Q: Which surface of the UPF0102 protein EHM90_02570, from a Chloroflexota bacterium, does this nanobody cover?

Target: MGDPRHALGRQAERRVASWLSASGWRILAQRNRSGGAEIDVVALDPDRILVAVEVRLRRSGRSGEAVESVRPEKVLRLRTALTAYARVTPIAHHGLRVDLVAVSPGPEPRTWRLRRLPGVDAW

Starting nanobody: ELQLVESGGGLVQAGGSLTVSCAASGRISSNSAMAWSRQAPGKERELVAGITRSGRTYYADTVKGRFTISRDNAKNTLYLQMNSLKPEDTAMYYCAAIVDVDGSGNDVYIYWGQGTQVTVSG

Folding the sequences together gives this model.
């Protein structure tokens, strides 16, 4: 039986993947389990950095609210999982990074707002 | 305000060709990224093809070599030429435009159209 929140989260992840592809990223995997954690999107950015993207769905984005900080423990788990992914995946890259993307509805029908915070693993 | 209207869908026989179009009612910067996605009944929406901000095209593996994306900035129109169509290409085709809020590339709005139906028989 499908949980409506799971369906919304999957839609948000697909929107992020589409956005990253349109921005020149190469999507490598979605909902990938490595190193004991699930990574929402694994991608190679245009500078060939291998990135774990954590997607956070928000129900309101009208005010432009700041993207909430992800907990340091989650960031560490995502970085560990990304390292594990990199060891078993033969793709050339120039480093690893964890990014956060907040997804919220836009002010008009069929519009979405996406905000990316790059490099949350270096905070 | 930006609105996207898809057109050109219809019924076509397997092996045939069809072009779908997406007209923007407002102006879209020539540097805005645009894309086509599709959704078959009961299935999840999937990316089909896109044009990046720099003008580079990209395609899903399932359509590479058969589909060609292009844009005409003078007409504010995005096109998808679909050749060698298969029954599995049957879907509602949606146009998207990605508008950069502050020029950083990190804060965008994504606009979607209402879609145009493509049905491939045979």
């Amino acid at each position: 039986m499908g949980d409506p929140r799971h369906a919304l989260g999957r839609q948000a992840e697909r929107r992020v993947a589409s956005w990253l592809s349109a921005s020149g990223w190469r999507i490598l995997a979605q909902r990938n389990r490595s190193g004991g954690a699930e990574i929402d999107v694994v991608a190679l950015d245009p500078d060939r950095i291998l990135v774990a993207v954590e997607v956070r769905l928000r129900r309101s984005g009208r005010s432009g609210e700041a993207v909430e900080s992800v907990r340091p423990e989650k960031v560490l788990r995502l970085r560990t999982a990304l390292t594990a992914y990199a060891r078993v995946t033969p793709i050339a890259h120039h480093g690893l990074r964890v990014d956060l993307v907040a997804v919220s509805p836009g002010p008009e029908p069929r519009t979405w707002r996406l905000r990316r915070l790059p490099g949350v693993d270096a905070w | 305000e930006l609105q996207l209207v898809e057109s050109g869908g219809g019924l076509v026989q397997a092996g045939g060709s069809l072009t779908v179009s997406c007209a923007a009612s407002g102006r879209i910067s020539s540097n805005s990224a645009m894309a086509w996605s599709r959704q078959a009944p009961g299935k999840e929406r999937e990316l089909v093809a896109g044009i990046t901000r720099s003008g580079r095209t990209y395609y899903a593996d399932t359509v590479k070599g058969r589909f060609t994306i292009s844009r005409d900035n003078a007409k504010n129109t995005l096109y998808l030429q679909m050749n060698s169509l298969k029954p599995e290409d049957t879907a509602m085709y949606y146009c998207a435009a990605i508008v950069d809020v502050d020029g950083s590339g990190n804060d965008v709005y994504i606009y979607w159209g209402q879609g145009t139906q493509v049905t491939v028989s045979g």

A: It covers a helix, an arginine-rich strand and the loop leading into that strand. With each chain numbered sequentially, the binder's CDR3 residues N106, V108 and I110 pair backbone to backbone with target R116, L114 and W112. Binder I98 rests against target W19 on the helix, and CDR2 lies near the helix's end. All structures and effects here are computational predictions about the interface, not measurements.

Q: What do the CDR3 mutations Y109Q+Y111R do?

A: This candidate is predicted to bind worse, so the starting design remains the current lead. Glutamine loses the tyrosine's contacts with target P107 and R113. Arginine forms a salt bridge with target E108 but sits near the like-charged target R110. Either mutation could be responsible.

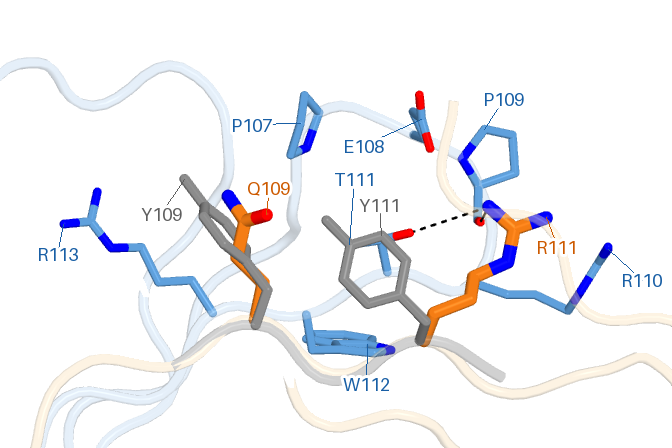
Y109Q+Y111R beside target P107, E108, R110 and R113, with old side chains gray, new ones orange and target residues blue. Only one of the repeated predictions is pictured each time, with dashes for its possible hydrogen bonds; the text goes by what most predictions agree on, which may be fewer bonds.

Q: And T52K+R56Q, in CDR2?

A: Predicted affinity is about the same, and neither is kept. Lysine only grazes target A22 and G24, while position 56 makes no lasting contact before or after.

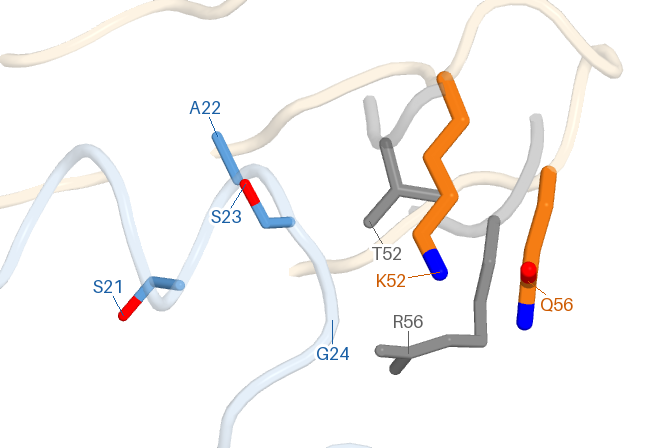
T52K+R56Q near target A22 and G24.

Q: What about T52V+Y58F in the same loop?

A: The predicted effect is neutral, so the current lead stands. Both mutations remove a hydroxyl. Valine settles against target A22, while phenylalanine keeps that contact but loses target S21, perhaps an even trade.

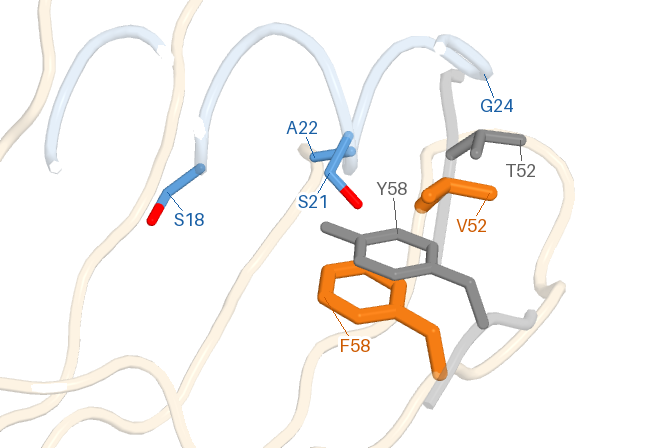
T52V+Y58F with target S21 and A22.

Q: How does I98Y+V101L fare in CDR3?

A: It is predicted to strengthen binding and becomes the current lead. Tyrosine keeps isoleucine's contact with target W19 and extends to A22. Leucine reaches target R113, whereas valine had no stable partner. Both larger side chains plausibly bury more surface, though their shares cannot be separated.

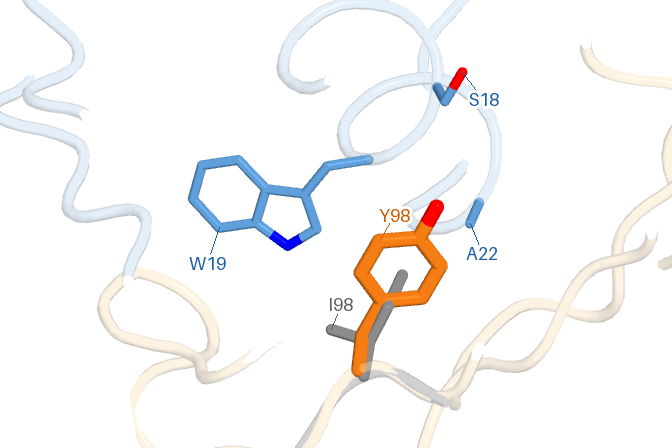
I98Y beside target S18, W19 and A22.

Q: What happens with V108Y?

A: Predicted binding hardly changes, and valine stays. Tyrosine preserves the backbone hydrogen bond to target L114 and still touches W19, but loses valine's packing against L114. The extra bulk seems to add little.

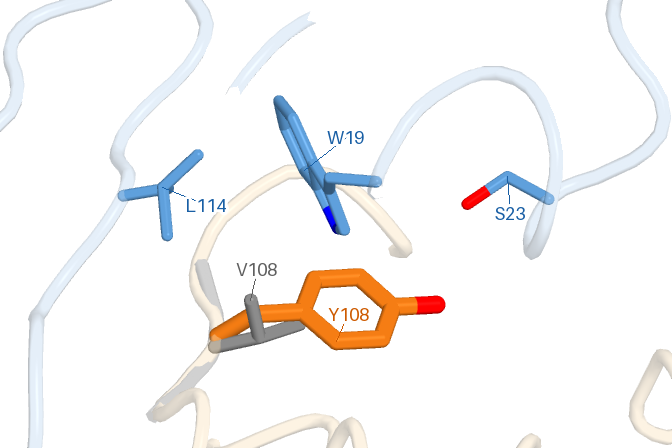
V108Y with target W19 and L114.

Q: And nearby N106K?

A: Predicted affinity rises, and the mutation joins the current lead. Lysine gives up asparagine's side-chain hydrogen bond to target R116, but keeps the backbone bond, still lies along R116 and also reaches target P118. Its long hydrocarbon stem may supply packing that outweighs the like charges.

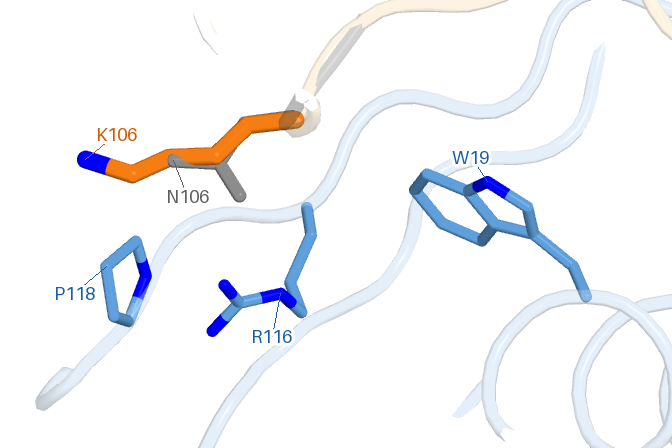
N106K beside target R116 and P118.

Q: What does Y109T+I110P do?

A: It leaves predicted affinity roughly level and is set aside. Proline has no backbone NH, and position 110 loses its hydrogen bond to target W112 and its contact with R15. Threonine makes its own bond to the backbone of target W112, which may compensate.

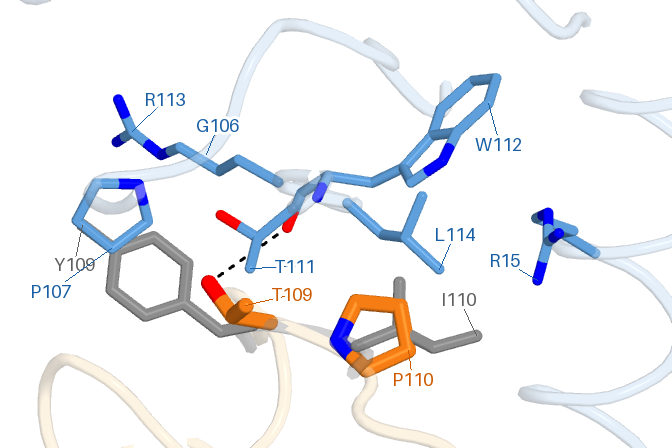
Y109T+I110P among target R15, P107, W112 and L114.

Q: How about T52F+K106E, spanning CDR2 and CDR3?

A: This candidate is predicted to bind far worse and is dropped. Glutamate gains a salt bridge with target R116 but loses the packing against R116 and P118. Phenylalanine touches target A22 and G24, while binder Y58 loses its hold on target S21 and A22, suggesting crowding. The damage could come from either site.

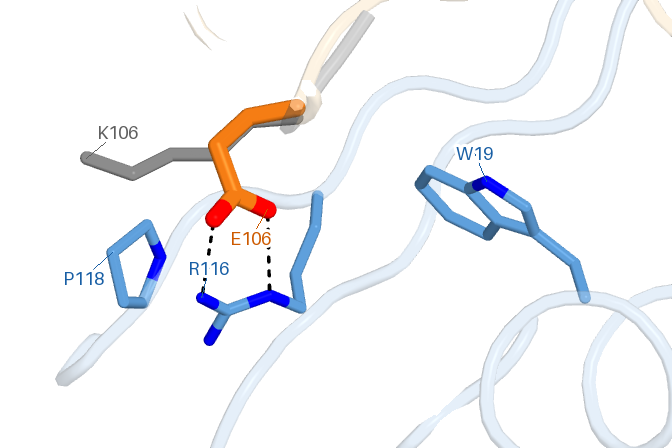
K106E near target R116 and P118.

Q: What comes of Y109W+I110T?

A: The predicted effect is negative, so the current lead holds. Tryptophan spreads across the target's loop and strand, but threonine trades isoleucine's packing against target R15 and W112 for an extra hydrogen bond. Binder Y58 also lets go of target A22. These losses may outweigh the gains.

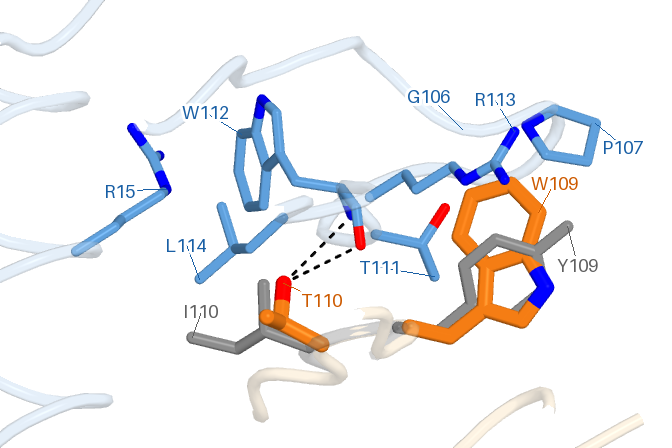
Y109W+I110T with target R15, P107, W112 and R113.

Q: And T52R+Y111W?

A: The pair is computed to be unfavorable and is not kept. Arginine adds a hydrogen bond to the backbone of target S21, and tryptophan bonds to target E108 and T111. The contacts alone do not explain the decline.

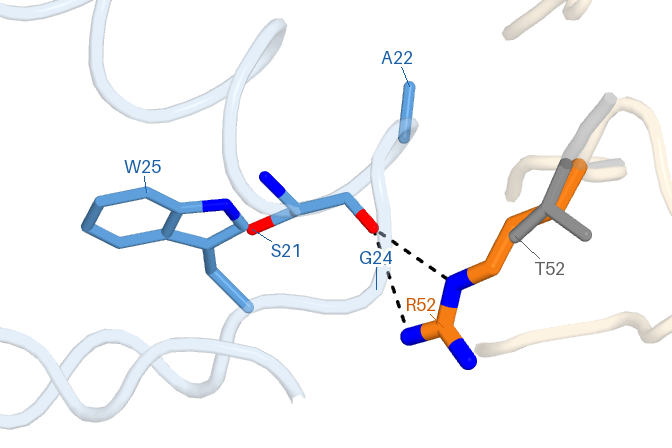
T52R beside target S21, A22 and G24.

Q: What about R53S+Y58N in CDR2?

A: It is predicted to bind better and becomes the current lead. Asparagine hydrogen-bonds to target S21, replacing a ring that lay across S21 and A22. Serine makes no steady contact, where arginine only brushed target A22. A compact polar contact may suit the helix end, or shedding positive charge may suit this arginine-rich surface; neither mutation is tested alone.

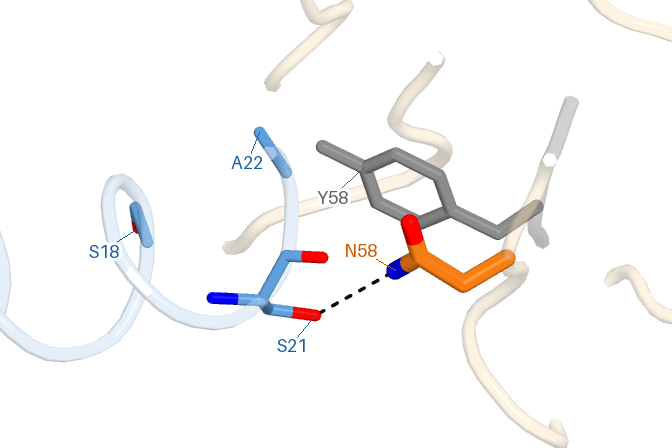
Y58N with target S18, S21 and A22.

Q: How does K106N+I110E compare?

A: Predicted binding is essentially unchanged, so neither is adopted. Asparagine regains its side-chain hydrogen bond to target R116 and loses P118. Glutamate exchanges isoleucine's nonpolar contacts for a salt bridge with target R15.

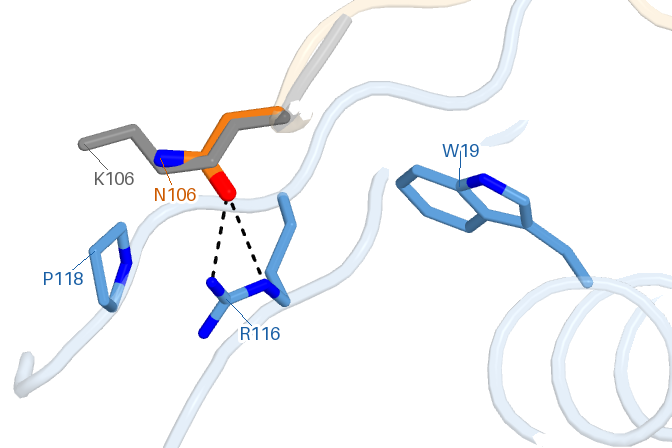
K106N beside target R116 and P118.

Q: What is the effect of T52W+I110M?

A: Predicted affinity falls, and the current lead stays. Tryptophan adds a hydrogen bond to the backbone of target A22, but binder A33 loses touch with that residue. Flexible methionine keeps the backbone bond to target W112 yet no longer nestles against it. Crowding at 52 or a looser fit at 110 could explain this.

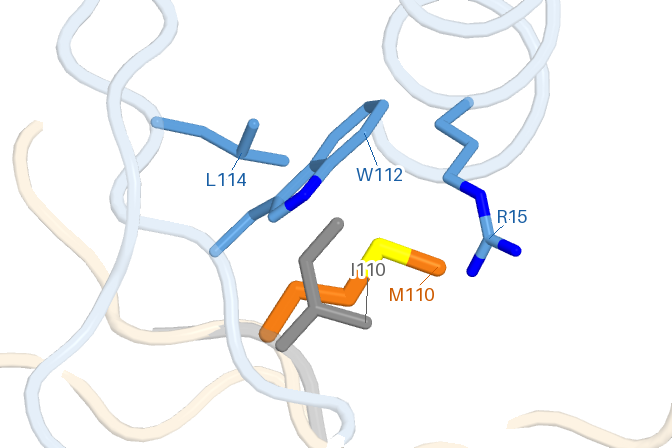
I110M among target R15, W112 and L114.

Q: And Y98L+Y109E?

A: It is predicted to weaken binding sharply and is discarded. No reliable bound arrangement emerges, so its contacts are unknown. The pair removes the rings that cover target W19 and A22 on the helix and P107 and R113 on the loop and strand, suggesting that at least one matters.

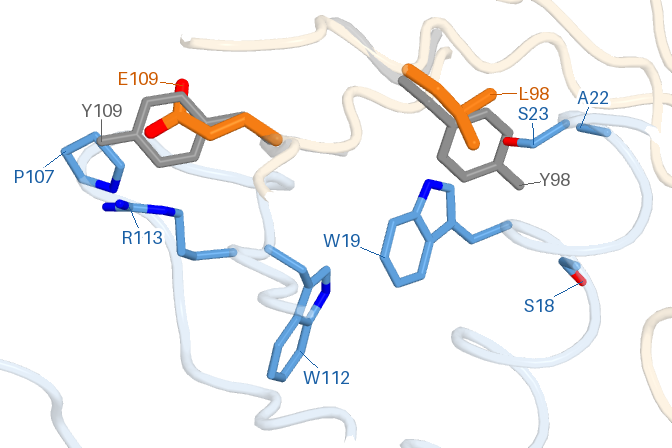
Y98L+Y109E with target W19, A22, P107 and R113.

Q: What does I110E do alone?

A: It is computed to be about neutral, and isoleucine stays. The backbone bond to target W112 persists, and a salt bridge with target R15 apparently offsets the lost packing. Since the outcome is similar with K106N added, lysine's earlier advantage may depend on its surroundings.

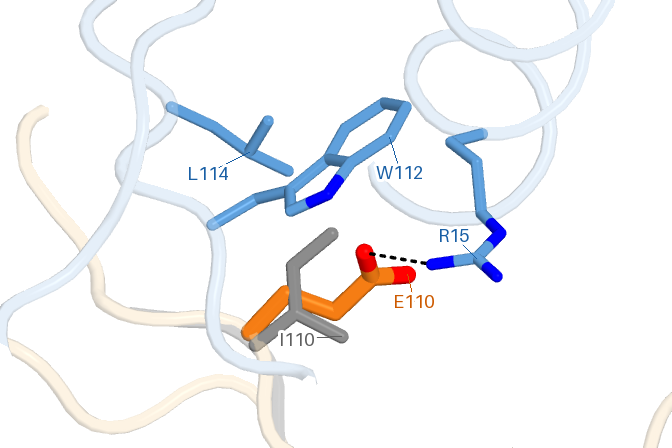
I110E beside target R15, W112 and L114.

Q: Which design is best overall?

A: The one carrying R53S+Y58N+I98Y+V101L+N106K. It is predicted to bind far better than the start, with a confidently modelled interface.

Final nanobody: ELQLVESGGGLVQAGGSLTVSCAASGRISSNSAMAWSRQAPGKERELVAGITSSGRTNYADTVKGRFTISRDNAKNTLYLQMNSLKPEDTAMYYCAAYVDLDGSGKDVYIYWGQGTQVTVSG

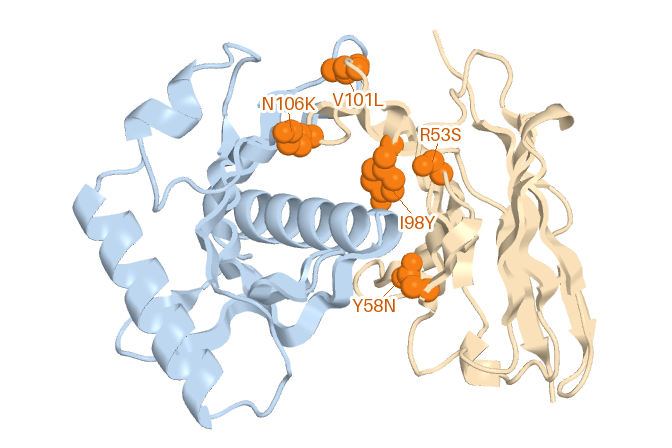
The whole final complex, with the target pale blue, the binder pale orange and side chains that differ from the start as orange spheres.

Q: What does this target want from a binder?

A: The predictions favor a CDR3 whose backbone pairs with the target strand at binder positions 106, 108 and 110, with side chains covering the surface around it. That means tyrosine at 98 over target W19 and A22, introduced together with leucine at 101, and lysine at 106 reaching target P118. Valine suffices at 108, tyrosine serves at 109 and 111, and 110 takes either isoleucine or a salt-bridging glutamate. Acidic binder E44 and D107 meet target arginines, though neither is varied. In CDR2, the favored pair is small and polar, S53 with N58.

The predictions argue against bulky residues at 52, glutamate at 106, and removing the rings at 98 and 109 together, although each warning comes from paired mutations. An added hydrogen bond or salt bridge is no guarantee of higher predicted affinity here, especially when it costs existing packing.